Researcher: The target is a ribbon-helix-helix domain-containing protein from an Azospirillum species.

Target sequence: MHTGITDLPAPVDTTIRNVTIRGMRTSMRLENEYWDALDEASEKLGTTWGELLNRICTAAQQHHPDLSYSRAVRVWAVRWFRDQVADAERRARRRAAAQ

Starting minibinder: QSFYELRRALSRLEPYLSPSTVRFARFIISRAMARAANGGGGDADDDDDADADDDAADGFSDYDNAYALEVLPSALRPFLQ

Co-folded model of the target and the binder:
């Protein structure tokens, strides 16, 4: 129950993971919700989260070399999310039409 | 683009979304609500030098969340009605 005063936002937990990108060790801090999305995406794509990050960052270096690795990973995660929602919308529409 | 409408749209899609996707969407909506509650005027400038590649130290990069906030309503628009 809110008291009418603006609620303080929930604390945002982040995690640092160490990853090798293009043969160089680096660390990346992301919010845990981003890591959860990336872990799921890597499972669905048949790879590991570290290999997924390496692929994302390698591709980003080729096309957007001024984009930081963490920003490239975050953009990718948001696009993955959009694709998941598009798929869900499609399934929801098919279910409604089959009623 | 009411936050309540976004939550309702998400609720209609939850049976078709993985738990991690639902958590991600809820997280982005929560960040939007927190930003609105704080007046929304403290956007980080992302034209810092190249050494500023780990903005996760702030934990709240408005650039990356701003992109997600733009994408989320568009993705849920068919269910905002």
């Amino acid at each position: 129950m809110h008291t009418g005063i603006t609620d303080l936002p929930a604390p945002v937990d982040t995690t640092i993971r160490n990853v090798t990108i293009r043969g160089m060790r680096t660390s990346m801090r992301l919010e845990n919700e981003y890591w959860d999305a990336l872990d799921e995406a890597s499972e669905k794509l048949g790879t590991t989260w570290g290999e997924l990050l390496n692929r994302i960052c390698t591709a980003a270096q080729q096309h957007h070399p001024d984009l930081s690795y963490s920003r490239a990973v975050r953009v990718w995660a948001v696009r993955w999310f959009r694709d998941q929602v598009a798929d869900a919308e499609r399934r929801a529409r098919r279910r409604a039409a089959a009623q | 683009q009411s936050f309540y409408e976004l939550r309702r749209a998400l609720s209609r899609l939850e049976p078709y979304l993985s738990p991690s996707t639902v958590r991600f969407a809820r997280f982005i909506i929560s960040r939007a609500m927190a930003r609105a509650a704080n007046g929304g005027g403290g956007d980080a400038d992302d034209d810092d030098d190249a050494d500023a590649d780990d903005d996760a130290a702030d934990g709240f990069s408005d650039y990356d969340n701003a992109y997600a906030l733009e994408v989320l309503p568009s993705a849920l628009r068919p269910f905002l009605q």

Modeller: Every structure and effect here is a computed prediction, with no experiment to confirm it.

Researcher: The first variant combines D53S and P78Y in the binder. What do those residues touch, and how does it fare?

Modeller: D53, in a loop, has no lasting contact, while P78 in helix 4 rests against target E89. The pair is expected to hurt. Neither new residue engages the target, and the binder shifts: its L13 reaches E89, but its V71 and L72 leave target V78 and F81. The lost hydrophobic packing may be the cost, though neither mutation can be blamed alone.

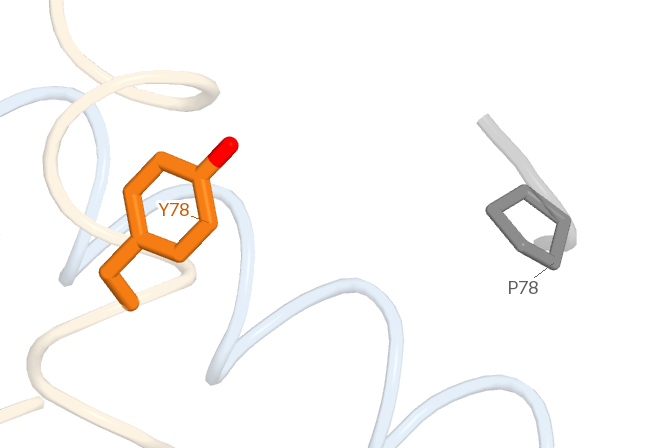
P78Y with the old binder laid onto the new pose, the old side chain gray and the new one orange; target residues, blue in close-ups, are too distant to appear. Dashes in these pictures mark polar contacts in a single prediction; the text goes by what most predictions agree on, which may be fewer bonds.

Researcher: What about A68V on the starting design?

Modeller: A68, in helix 4, sits against target V78. With valine there, predicted affinity is lower. The pose moves, the valine finds no stable contact, and binder V71 also comes off target V78. The spot probably has too little room for a branched side chain.

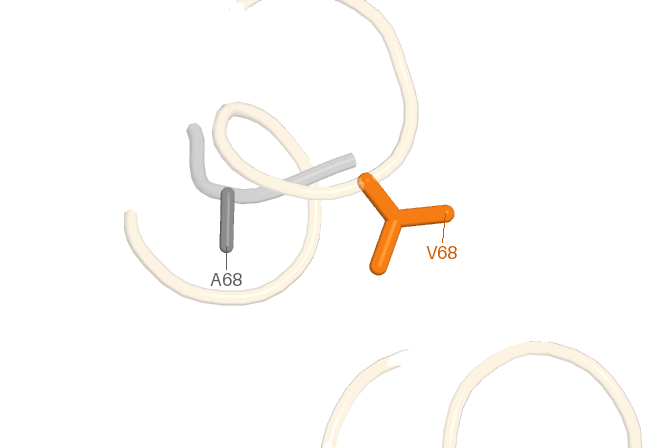
A68V with the old binder laid onto the new pose and no target residue near enough to draw.

Researcher: And A68Y at the same position?

Modeller: This replaces the methyl group facing target V78 with an aromatic ring, and it underperforms the starting design in silico. The tyrosine makes no lasting contact. In the shifted pose, binder D53 hydrogen-bonds to the backbone of target Y69, but binder V71 and A75 lose target V78 and V85. Both larger residues displace the binder, suggesting that alanine lets helix 4 lie close.

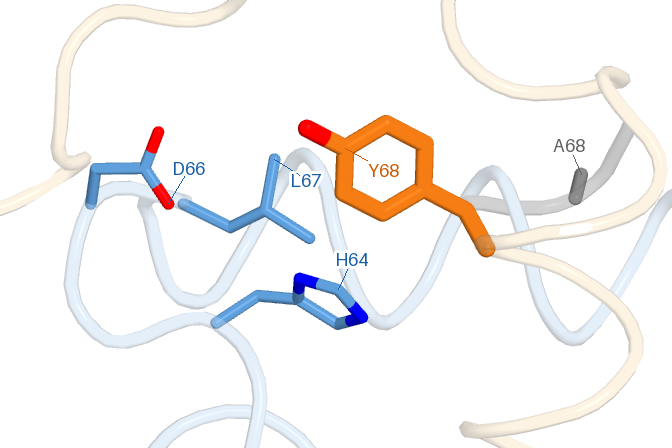
A68Y with the old binder laid onto the new pose, showing target H64, D66 and L67.

Researcher: How do S20D and T21V do together?

Modeller: Both are in binder helix 2. S20 touches target D36 and hydrogen-bonds to E40, and T21 lies against target F81. The combination is expected to hurt. No reliable pose emerges, so the new contacts are unknown. An aspartate beside two target carboxylates could be repelled, but the valine may contribute too.

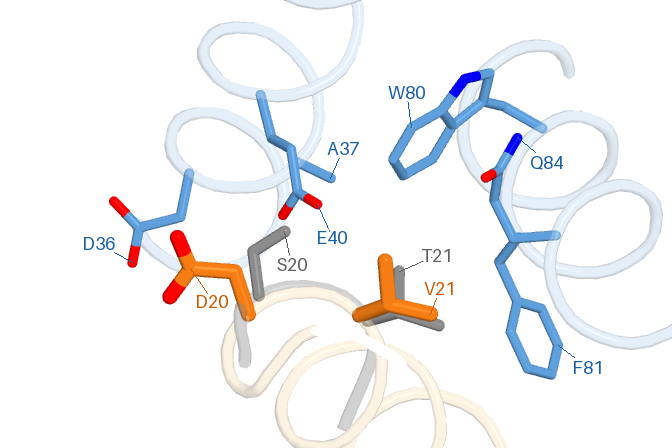
S20D and T21V, with target D36, A37, E40, W80, F81 and Q84.

Researcher: What happens with P73T?

Modeller: P73 lies in helix 4, with no consistent target contact. Predicted affinity is much higher, and this variant becomes the baseline. The threonine stays off the target too, and binder Y16 even loses its packing on target R95, so contacts don't explain the gain. Proline lacks the backbone NH needed for helical hydrogen bonding, so replacing it may steady the helix that carries much of the interface.

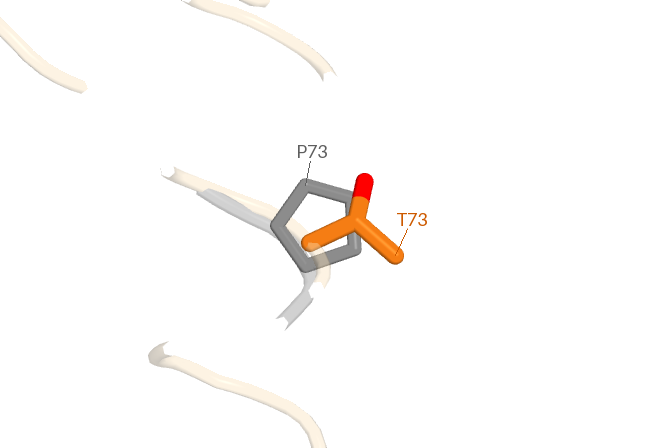
P73T, with no target residue close enough to show.

Researcher: With T73 in place, what do F27L and R31L do?

Modeller: In helix 2, F27 covers target V12, E31 and E33, and binder R31 leans on V12. Predicted affinity is about the same, so the baseline stays. L27 keeps all three partners and adds target Y34, while L31 only grazes V12. This patch seems to accept an aliphatic side chain in place of the ring, although the two mutations could offset each other.

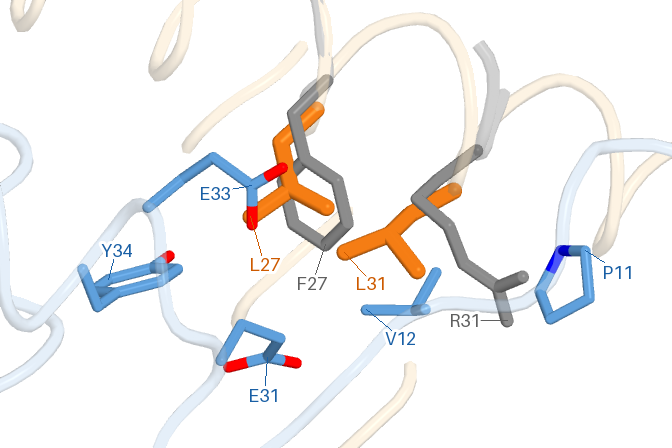
F27L and R31L, with target P11, V12, E31, E33 and Y34.

Researcher: How about Y16F with L72W?

Modeller: Y16, in helix 1, lies along target A88, R91 and A92, with a backbone hydrogen bond to R91. L72, in helix 4, meets target F81. This variant underperforms the baseline in silico by a wide margin. F16 retains those contacts and adds target R95, whereas W72 sits on target V85 instead of F81. Binder A25 loses F81 as well, though F27 gains target Y34. Tryptophan crowding the packing around F81 is a plausible cause, but the missing tyrosine hydroxyl isn't tested separately.

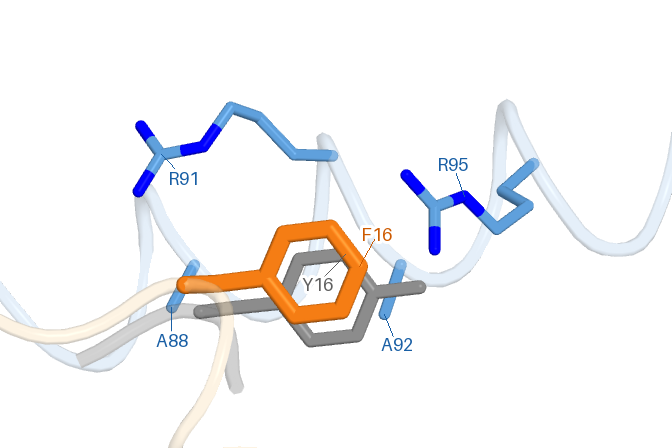
Y16F, with target A88, R91, A92 and R95.

Researcher: What does S20A do on its own?

Modeller: It removes the hydroxyl that bonds to target E40. Predicted affinity is essentially unchanged, and serine stays. The alanine rests against target D36 and E40. Elsewhere, binder F27 picks up target Y34, and binder D64 comes away from target R74. The serine's hydrogen bond appears dispensable, perhaps because water can satisfy the glutamate just as well.

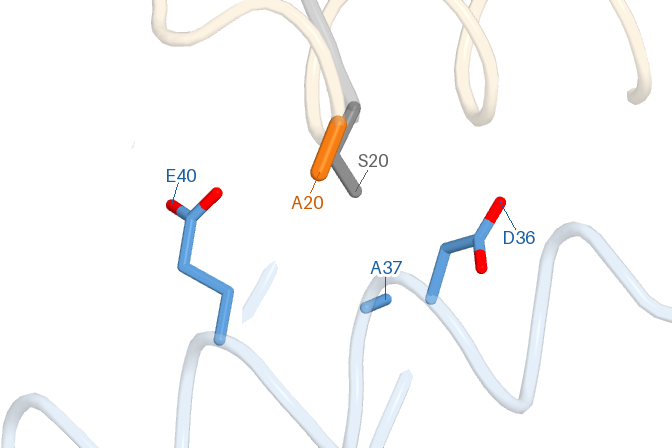
S20A, with target D36, A37 and E40.

Researcher: And L17H together with F27H?

Modeller: L17, in the loop after helix 1, packs against target V85 and A88, and F27 against target V12, E31 and E33. The pair is expected to hurt badly. H17 keeps its partners and adds target Q84, while H27 hydrogen-bonds to E31 but lets go of V12. Binder F24 gains target A37 and A77, binder R31 forms a salt bridge with E31, and binder L13 loses A88. The added contacts apparently can't make up for putting polar rings on two hydrophobic patches, though each one's share is unknown.

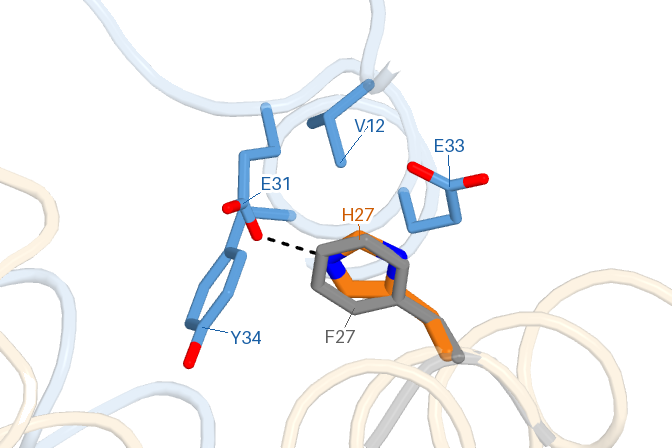
F27H, with target V12, E31, E33 and Y34.

Researcher: What is the prediction for T21S with L76F?

Modeller: T21 touches target F81, while L76 in helix 4 has no regular partner. The variant outperforms the baseline in silico, so both mutations carry forward. S21 still meets F81, and F76 now reaches target F81 and V85. Binder Y16 and F27 gain target R95 and Y34, respectively, while binder D64 loses target R74. The larger ring plausibly covers more hydrophobic surface, but the serine may share the credit.

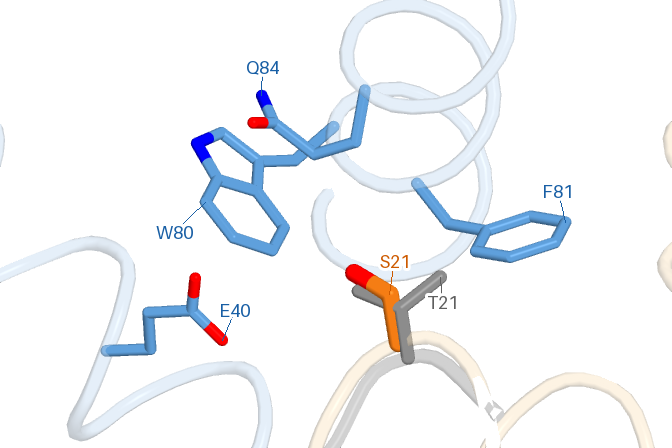
T21S, with target E40, W80, F81 and Q84.

Researcher: On that baseline, what about N65D?

Modeller: N65, near the start of helix 4, makes no sustained contact with the target. The mutation is expected to help, and it joins the baseline. D65 has no direct partner either, but neighbouring D64 settles back onto target R74. Aspartate often stabilizes a helix's amino end, and extra negative charge may suit the target's R71 and R74, so the benefit is probably indirect.

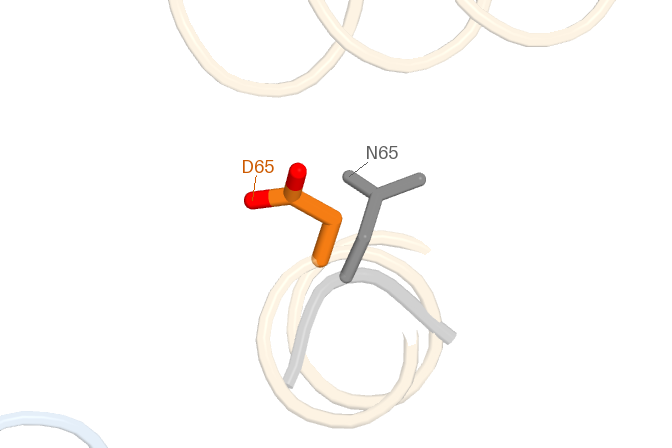
N65D, with no target residue within drawing distance.

Researcher: What does A52D change?

Modeller: A52 is in the binder's long acidic loop and has no steady partner on the target. Predicted affinity holds level, and the baseline is kept. The aspartate also stays clear of the target, and one more charge among so many probably matters little.

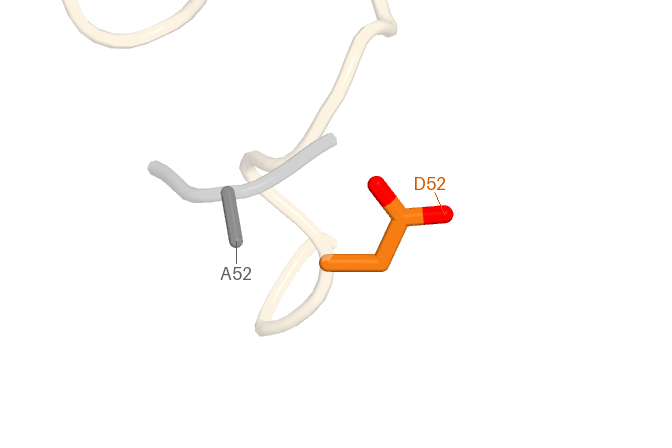
A52D with the old binder laid onto the new pose and no target residue nearby to draw.

Researcher: And D64T?

Modeller: D64, in helix 4, forms salt bridges with target R71 and R74 and also packs against R74. The variant performs about like the baseline in silico and isn't adopted. The pose shifts, and threonine keeps the packing on R74 without either salt bridge. Those charge pairs may add little overall, as is common when they are exposed to water.

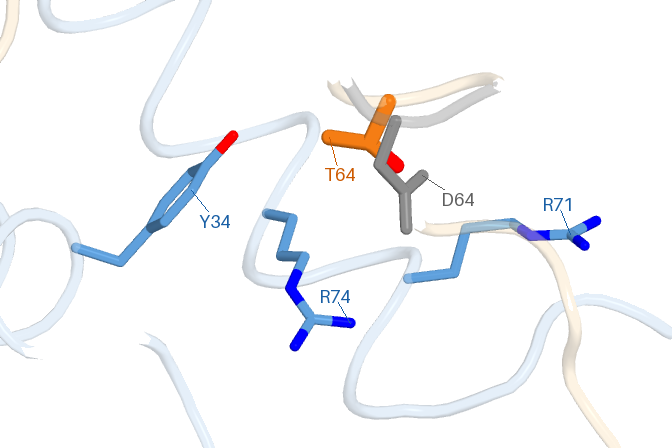
D64T, with target Y34, R71 and R74.

Researcher: How does D51P fare?

Modeller: D51 also belongs to the acidic loop, with no persistent target contact. The mutation is expected neither to help nor to hurt, so aspartate remains. Proline makes no contact either, and a presumably flexible loop can absorb its backbone constraint.

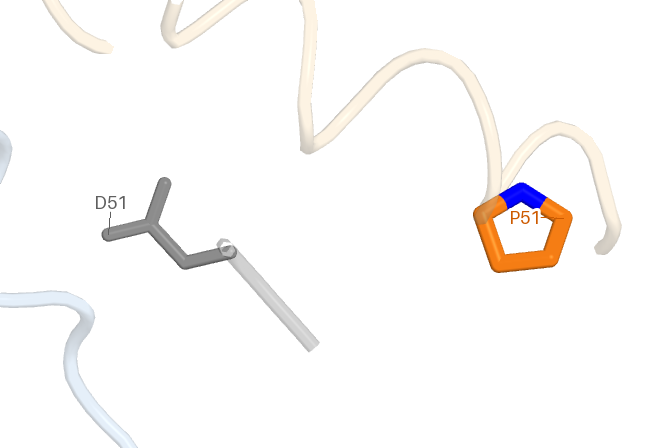
D51P with the old binder laid onto the new pose and no target residue in range.

Researcher: What about L17K with N38R?

Modeller: L17 lies on target V85 and A88, while N38 in helix 2 just brushes target P9. Predicted affinity is far lower. K17 hardly reaches the leucine's partners, R38 has no stable contact, and binder Y16 loses its packing on target A88 and R91. A charged lysine likely suits that hydrophobic patch poorly and unseats its neighbour. This fits the histidine variant, though both carry a second mutation.

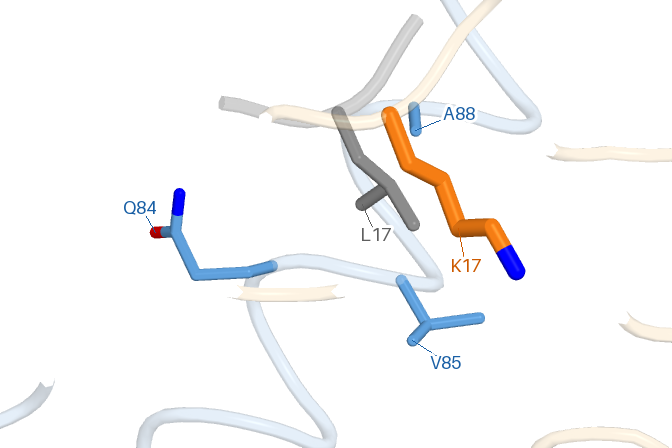
L17K, with target Q84, V85 and A88.

Researcher: What happens with A25E?

Modeller: A25, in helix 2, sits against target F81. The variant strongly underperforms the baseline in silico. The glutamate touches both F81 and target V85, but that puts a carboxylate against nonpolar side chains. Shedding its water without a charged partner probably costs more than the extra contact returns.

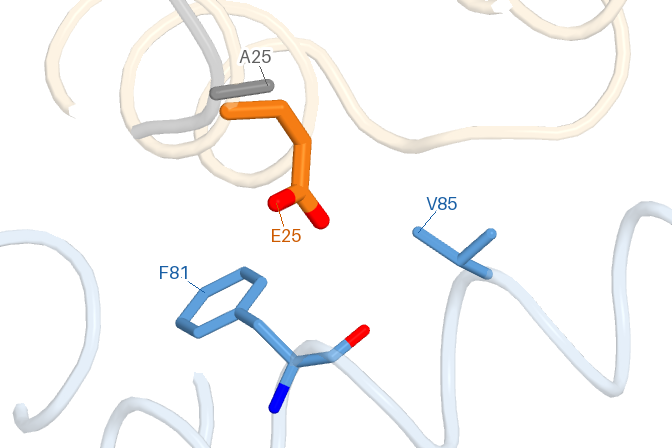
A25E, with target F81 and V85.

Researcher: And S20N?

Modeller: The baseline's S20 hydrogen-bonds to target E40. With asparagine, predicted affinity scarcely moves, and the baseline stands. N20 packs against target D36 and bonds to its backbone instead. Binder R23 loses its salt bridge to D36, while binder F60 gains target E31. As with alanine, this position seems to tolerate an uncharged replacement.

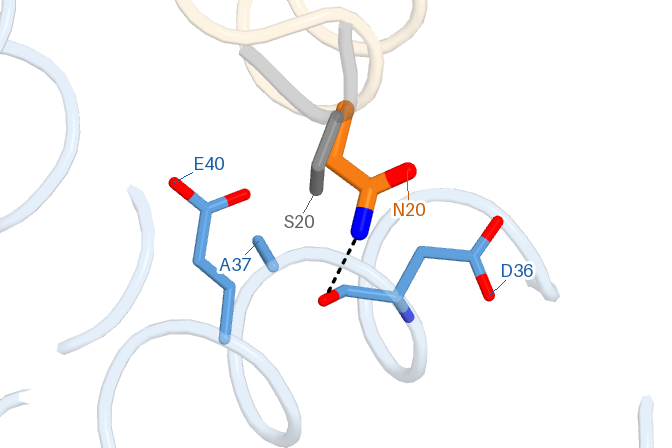
S20N, with target D36, A37 and E40.

Researcher: Which design is best overall?

Modeller: The one carrying T21S, N65D, P73T and L76F. Its predicted affinity is much higher than the starting design's, and its interface is modelled with confidence.

Final sequence: QSFYELRRALSRLEPYLSPSSVRFARFIISRAMARAANGGGGDADDDDDADADDDAADGFSDYDDAYALEVLTSAFRPFLQ

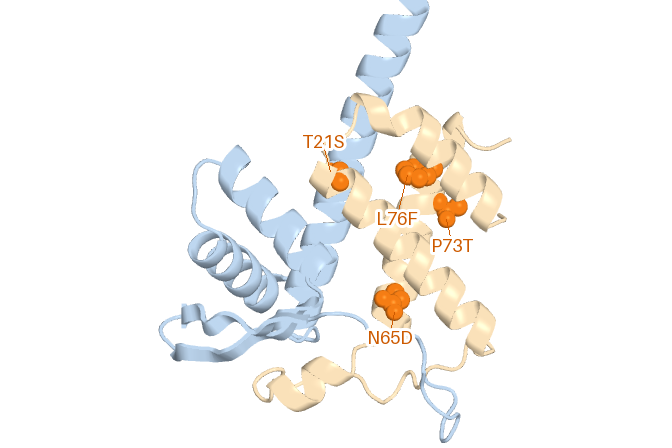
The whole final complex, with the target pale blue, the binder pale orange and the side chains that differ from the start as orange spheres.

Researcher: What does this target want from a binder?

Modeller: The predictions favor close, largely nonpolar packing along the target helix bearing V78, F81, V85 and A88. Binder F24, V71 and L72 cover V78 and F81, with small alanines at 25 and 68. F76 and A75 meet V85, L17 spans V85 and A88, and Y16 continues along A88 to R95. Binder position 27 takes phenylalanine or, alongside R31L, leucine against target V12.

The polar edges look more forgiving. Serine, alanine and asparagine are comparable at binder position 20, and position 64 can give up its salt bridges. Away from direct contact, the predictions favor threonine over proline at 73 and aspartate at 65, possibly by supporting helix 4.

They disfavor extra bulk at binder position 68 and glutamate at 25. With less certainty, because these come in pairs, they also argue against polar or charged residues at 17, histidine at 27, tryptophan at 72, tyrosine at 78, and aspartate at 20 beside the target's acidic D36 and E40.